The binder covers a patch of a bacterial dirigent protein where strands rich in arginine and lysine meet loops carrying acidic, polar and small hydrophobic side chains. It is a helical minibinder of 82 residues.

Target sequence: MKFRKLATGFVTLALVSAVASGPAIAQQPVAAPVAKKYTTLVLNQGVPKIDVLTTMVGQDIESIVIFSAPLTTKAGKSAGNVAGFLTDLEIGATGSEIRFRNISFMLKGGQIIANGTGEYESTDRELPVQRPSKIAIIGGTGKYIGASGEVITRKNADGTFRHVFRLLK

Starting binder: MKKDYYKLIDEFSNNGFDKKQFLLLFEKYFYRQMEKKYGKTEEYFDDPDNLEEYDRLLDKYLEIFFKRYYFAGGKVDVDKLE

Here is the predicted structure of the unmutated complex.
């Protein structure tokens, strides 16, 4: 058999001693999770002006919702406008709809562009009151060049909206 | 299998219930309960880390409020609810 160990023979044990001594048992540093830093922007939206384009192909109904609304800060100061369009994506017989949401927030100094999906009630074709809906911030212009993160939207009972932007630094 | 109380109120509109009134009253009731019972404001729920808790609380108080609203015939004073 090979004498190698140990060498050696000492090894196990020297290891036991070394275990108590520290550096031979130093833990590999776990890479720290990268803490994402972001800024939060909260904007309120007025009741939107809505234009619905609907067509029928056989028994299929397709719609595009076009909307615009003013934006205000939490203090009620004018902050710009929002505009966008929603396209239908029909899902099963459960009575809800998924729509692609394509939205531009036209703010002082530039735009924030956000895209994603949202679940809509089939009966009134609106987001459920107070249920959060998230979409991705995919870019921006001017002050917001390179913007990324998410927008979390809640519809208020009076038809206004609250948007929380989490902008990645 | 959670009940959809928003849909139930809508279905009961032919029985004199008003969905818009229900939603306005429920929203006021909900945030009053969040502040009174938990000390939590709307801003607390702006944080996405709190959204699972938000949805759970919304479901709970939607059921409570729906029952009160329904059995009161839609005549609820939110400012007087416990």
């Amino acid at each position: 058999m090979k004498f190698r160990k140990l060498a050696t023979g000492f090894v196990t044990l020297a290891l036991v001693s070394a275990v108590a001594s520290g550096p031979a048992i130093a833990q590999q540093p776990v890479a720290a999770p990268v803490a994402k830093k972001y800024t939060t922007l909260v904007l309120n939206q007025g009741v939107p002006k809505i234009d619905v384009l609907t067509t029928m192909v056989g028994q299929d109904i397709e719609s595009i919702v076009i909307f615009s609304a003013p934006l205000t800060t939490k203090a009620g100061k004018s902050a710009g406008n929002v505009a966008g369009f929603l396209t239908d994506l029909e899902i099963g017989a459960t009575g809800s709809e998924i729509r692609f949401r394509n939205i531009s927030f036209m703010l002082k100094g530039g735009q924030i562009i956000a895209n994603g999906t949202g679940e809509y009630e089939s009966t009134d074709r609106e987001l459920p009151v107070q249920r959060p809906s998230k979409i991705a911030i995919i870019g921006g212009t001017g002050k917001y060049i390179g913007a990324s993160g998410e927008v979390i939207t809640r519809k208020n009972a009076d038809g206004t909206f609250r948007h929380v932007f989490r902008l990645l630094k | 299998m959670k009940k959809d109380y928003y849909k139930l109120i809508d279905e009961f509109s032919n029985n004199g219930f008003d969905k818009k009134q229900f939603l306005l009253l429920f929203e006021k009731y909900f945030y009053r309960q969040m502040e009174k019972k938990y000390g939590k404001t709307e801003e607390y729920f702006d944080d996405p880390d709190n959204l699972e808790e938000y949805d759970r609380l919304l479901d709970k108080y939607l059921e409570i409020f729906f029952k009160r609203y329904y059995f009161a015939g839609g005549k609820v004073d939110v400012d007087k609810l416990e």

Every structure and binding outcome here comes from computation, and none has been measured.

The first candidate changes binder Asn14 to Lys in helix 1, where the asparagine has no steady contact with the target. The prediction suggests better binding, so this becomes the working design. Lys14 rests against target Thr123, and binder Asp10 gains a hydrogen bond to that threonine's backbone. The longer side chain probably helps settle helix 1 against this loop.

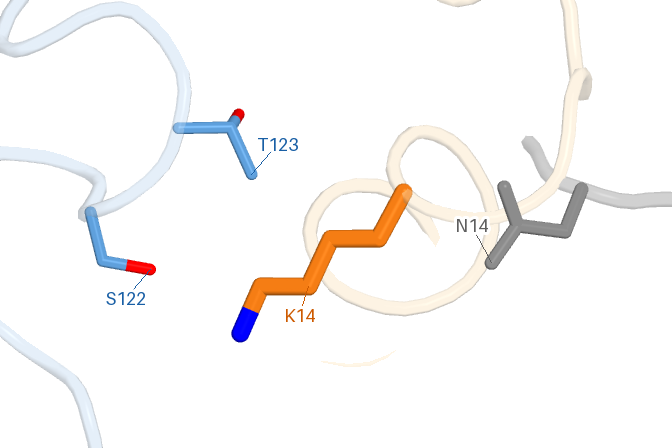
Asn14 to Lys near target Ser122 and Thr123, with the old binder laid onto the new pose, the old side chain gray, the new one orange and target residues blue. In every panel, a dashed line is a polar contact in that particular model; the text goes by what most predictions agree on, which may be fewer bonds.

Next is Asp49 to Tyr, in the binder loop after helix 3. The aspartate hydrogen-bonds to target Tyr38 and forms a salt bridge with target Arg166. With this mutation, predicted affinity falls sharply. The tyrosine finds no lasting partner, which suggests that a neutral ring cannot stand in for the charge pair.

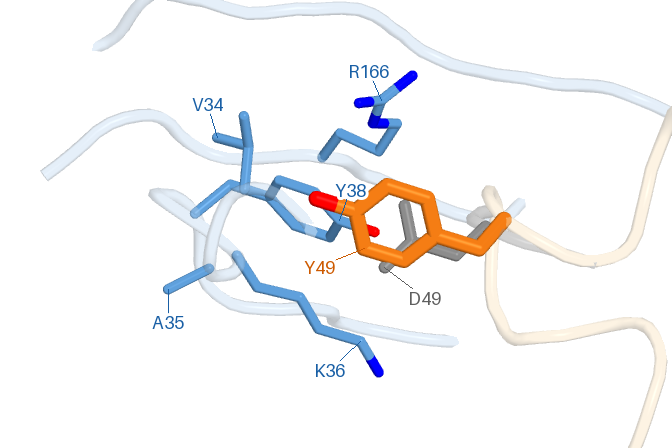
Asp49 to Tyr, with target Lys36, Tyr38 and Arg166.

Glu27 to Leu alters a helix 2 residue that lies against target Gln130, Asn156 and Ala157, hydrogen-bonding to Gln130 and the Ala157 backbone. Incorporating it is expected to reduce affinity greatly. The binder can no longer be placed with confidence, plausibly because leucine's side chain cannot accept those hydrogen bonds.

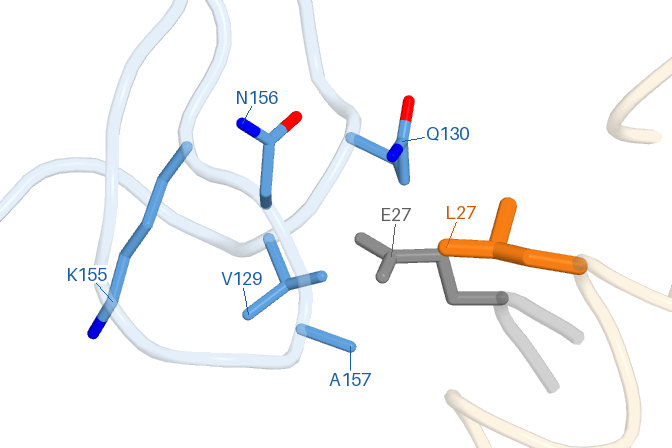
Glu27 to Leu beside target Gln130, Asn156 and Ala157.

The Tyr31 to Trp candidate replaces a helix 2 ring that touches target Gln130 and hydrogen-bonds to it. It is predicted to be the stronger binder, and Trp31 joins Lys14 in the working design. The hydrogen bond goes but the packing stays, so a broad aromatic face may matter more here than a hydroxyl.

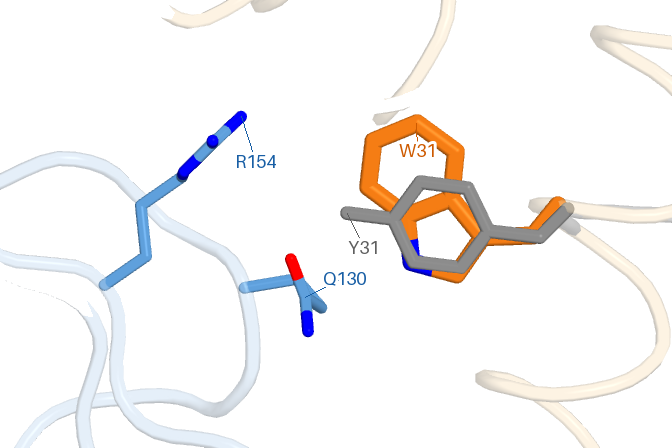
Tyr31 to Trp, with target Gln130 and Arg154.

In helix 4, Asp59 to Asn neutralizes a salt bridge partner of target Arg131. This leaves the modelled binder less sticky. Asn59 still hydrogen-bonds to the arginine, probably a poorer substitute for charge pairing. Binder Asp10 and Lys14 also lose contacts with target Ser122 and Thr123, respectively.

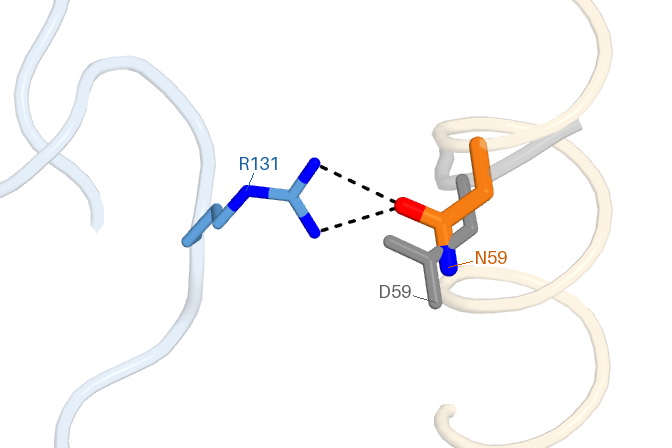
Asp59 to Asn beside target Arg131.

Glu43 to Asp shortens a helix 3 side chain that pairs with target Lys74. The calculation points to much poorer binding. Asp43 keeps that salt bridge and also reaches target Arg162, but the binder shifts, and its Tyr6 and Asp10 lose contacts with target Val129 and Ser122. The cost at helix 1 may outweigh the local gain.

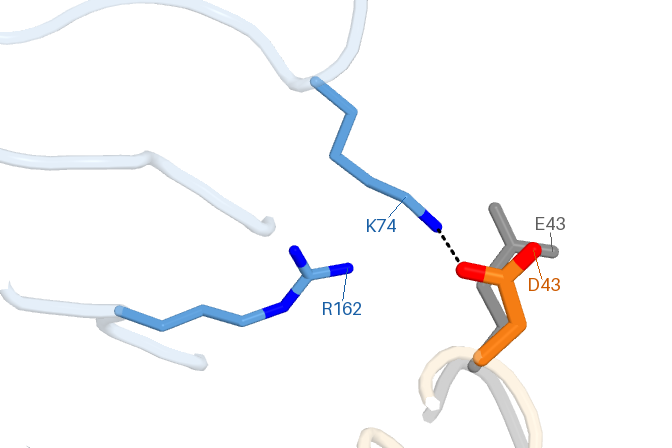
Glu43 to Asp, with target Lys74 and Arg162.

Leu58 to Gly removes a helix 4 side chain that leans on target Gln130 and Arg131. Computed affinity drops steeply. Glycine makes no steady contact, and binder Trp31 loses its packing against Gln130 too. The leucine likely helps enclose that target residue, and glycine may also loosen the helix.

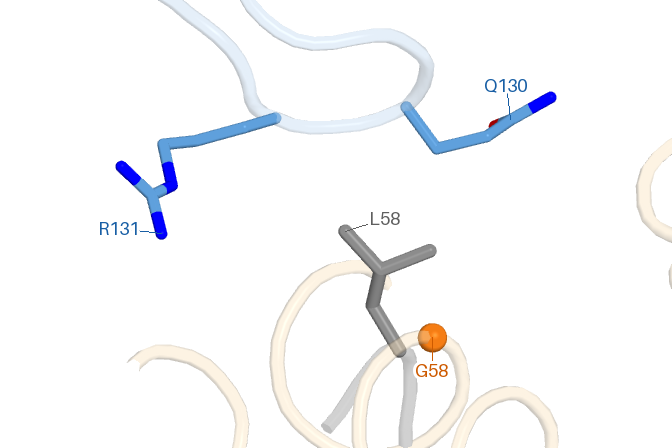
Leu58 to Gly beside target Gln130 and Arg131.

One candidate combines Tyr6 to Ala, Lys7 to Val and Asp10 to Ser in helix 1. Tyr6 touches target Pro128, Val129 and Arg131 and hydrogen-bonds to the Val129 backbone, Lys7 pairs with target Glu119, and Asp10 hydrogen-bonds to target Ser122 and Thr123. Together the mutations are expected to cut affinity severely. None of the replacements holds a contact, the pose moves, and binder Lys19 loses its salt bridge to target Glu121. This face of the helix seems to anchor the binder, though no single mutation can be blamed.

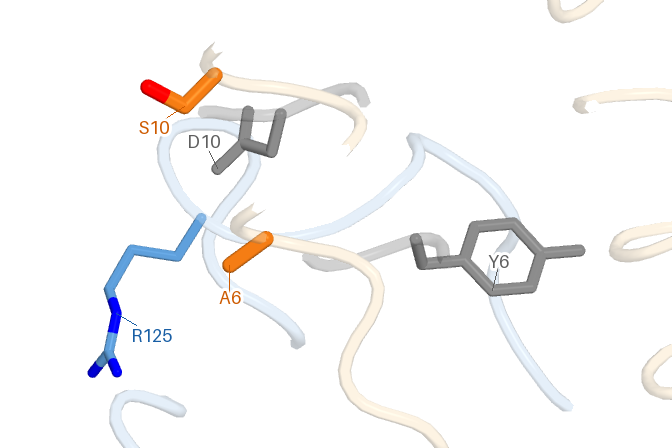
Asp10 to Ser and Tyr6 to Ala, with target Arg125 and the old binder laid onto the new pose.

Phe45 to Leu changes a helix 3 residue that only grazes target Arg154. This candidate is modelled as a far weaker binder than the working design. Leucine does settle against Arg154, but the pose shifts and binder Tyr6 and Asp10 lose contacts. The local contacts do not explain the loss; perhaps the ring supports the binder's own fold.

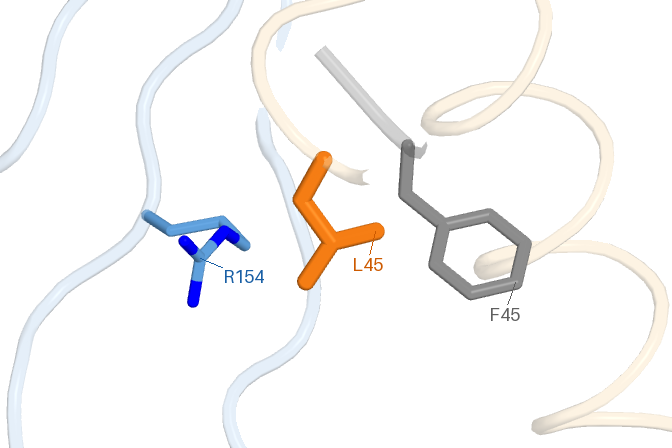
Phe45 to Leu beside target Arg154.

Asp10 to Arg, Glu43 to Asp and Asp46 to Trp come together. Asp10 holds target Ser122 and Thr123, and Glu43 pairs with target Lys74. Asp46, in helix 3, sits against target Val42 and Val164 while bridging to target Arg154 and Arg162. The combination makes the binder far less sticky in the prediction. No reliable pose emerges. Losing the aspartates at 10 and 46 is a plausible cause, but this candidate cannot separate the effects.

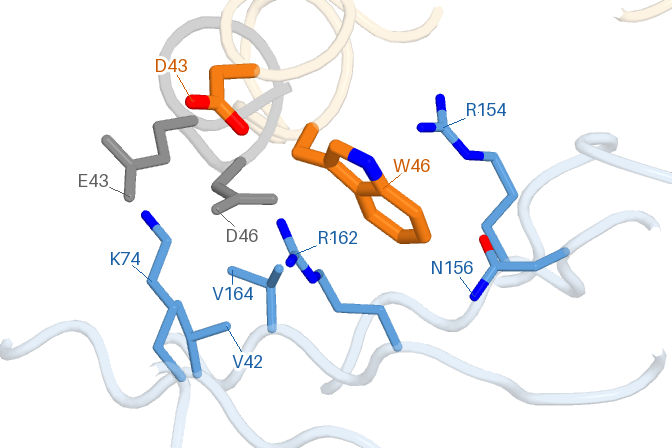
Asp46 to Trp and Glu43 to Asp among target Val42, Lys74, Arg154, Arg162 and Val164.

Asp46 to Ile changes only the binder residue lying among those target valines and arginines. The prediction indicates much poorer binding. Again the binder's placement is uncertain. Isoleucine could in principle suit the valines, so the missing negative charge is the likelier problem.

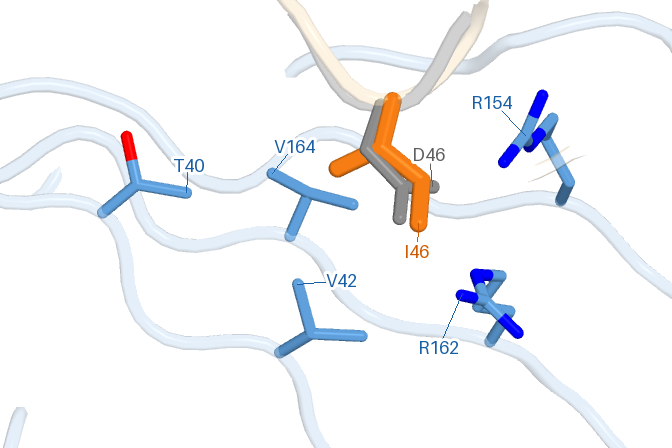
Asp46 to Ile laid onto the earlier design's pose, with target Val42, Arg154, Arg162 and Val164.

Pro48 to Leu alters a binder loop residue nestled against target Ile152 and Arg166. Predicted affinity falls a long way. Leucine touches the same residues, while binder Asp10 and Lys14 lose contacts across the interface. Proline's rigidity may hold the loop in a shape that positions the rest of the binder.

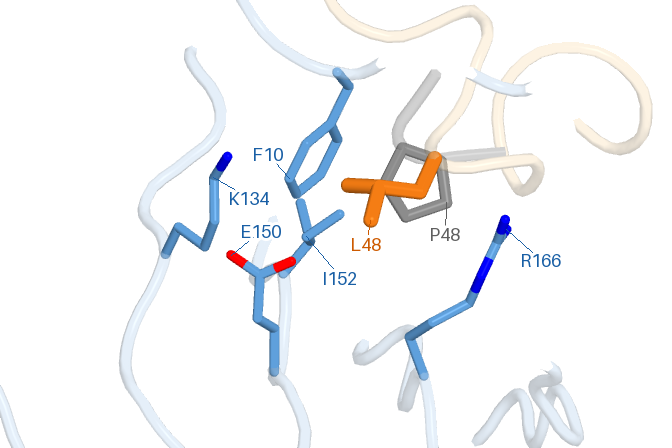
Pro48 to Leu, with target Lys134, Ile152 and Arg166.

Asp10 to Arg now appears alone. The binder's aspartate hydrogen-bonds to target Ser122 and Thr123, but also sits near the like charges of target Glu121 and Asp124. Incorporating arginine is predicted to reduce affinity greatly. It finds no stable partner, the pose moves, and binder Tyr6 loses its hold on target Pro128 and Val129. The short side chain's hydrogen bonds appear to be worth more than relief from repulsion.

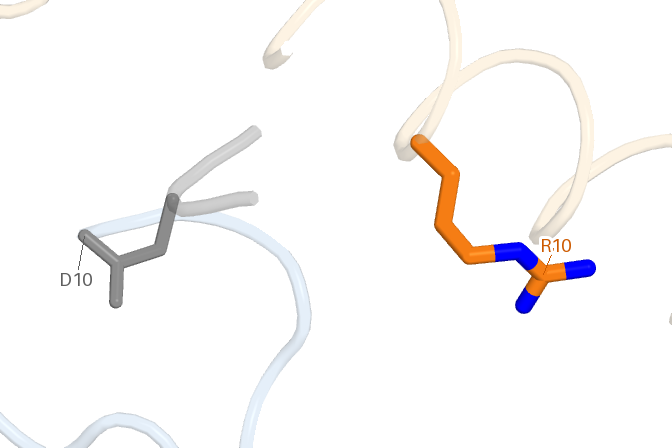
Asp10 to Arg, with the old binder laid onto the new pose.

Another candidate combines binder Leu23 to Tyr and Tyr38 to His, both in helix 2, with Glu43 to Asp. Leu23 touches target Val129, the binder's Tyr38 has no steady target contact, and Glu43 pairs with target Lys74. The result is predicted to be the stronger binder, and all three mutations enter the working design. Tyr23 stays against Val129, His38 makes no steady contact, and Asp43 bridges to target Lys74 and Arg162. Binder Glu42 and Asp46 gain salt bridges to target Arg154 and Lys74, respectively. This richer charge network may help, but Glu43 to Asp alone fared much worse, so its effect seems to depend on context, and no one mutation earns the credit.

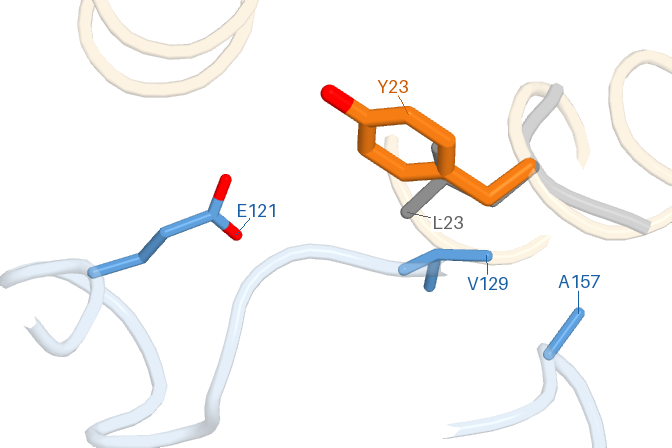
Leu23 to Tyr, with target Glu121, Val129 and Ala157.

Leu51 to Lys replaces a helix 4 side chain lying against target Pro132 and Ile152. It renders the modelled binder less sticky and is not kept. Lysine retains Pro132 but loses Ile152, suggesting that this hydrophobic spot prefers a branched, uncharged partner.

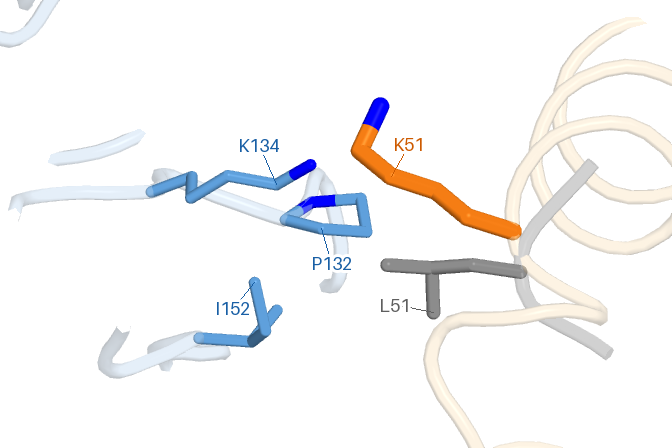
Leu51 to Lys, with target Pro132, Lys134 and Ile152.

The best design overall carries Asn14 to Lys, Leu23 to Tyr, Tyr31 to Trp, Tyr38 to His and Glu43 to Asp. It is predicted to bind far better than the start, with a confidently modelled interface.

Final binder: MKKDYYKLIDEFSKNGFDKKQFYLLFEKYFWRQMEKKHGKTEDYFDDPDNLEEYDRLLDKYLEIFFKRYYFAGGKVDVDKLE

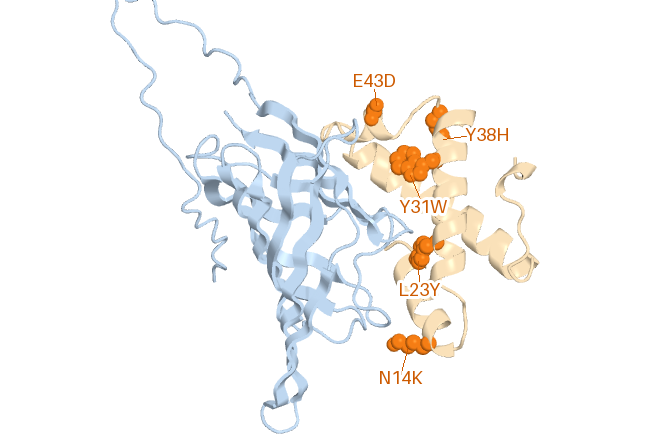
The whole final complex, with the target pale blue, the binder pale orange and side chains that differ from the start as orange spheres.

Against this target, the predictions favor acidic binder residues facing the basic surface: positions 42, 43 and 46 toward target Lys74, Arg154 and Arg162, Asp49 toward target Arg166, and Asp55 and Asp59 toward target Arg131. Around target Gln130, they favor hydrogen bonds from binder Glu27 and packing from Trp31 and Leu58, alongside Tyr54, which was never varied. Binder Leu51 suits the hydrophobic spot at target Pro132 and Ile152. In helix 1, the favored set is an aromatic Tyr6, a hydrogen-bonding Asp10 and lysines at 7 and 14.

The predictions disfavor neutralizing or reversing the interface acids, stripping or charging the packing leucines, and putting leucine in place of binder Phe45 or Pro48. They also argue for checking the whole interface after any mutation, since several candidates that keep their local contacts lose others at helix 1 and fare worse.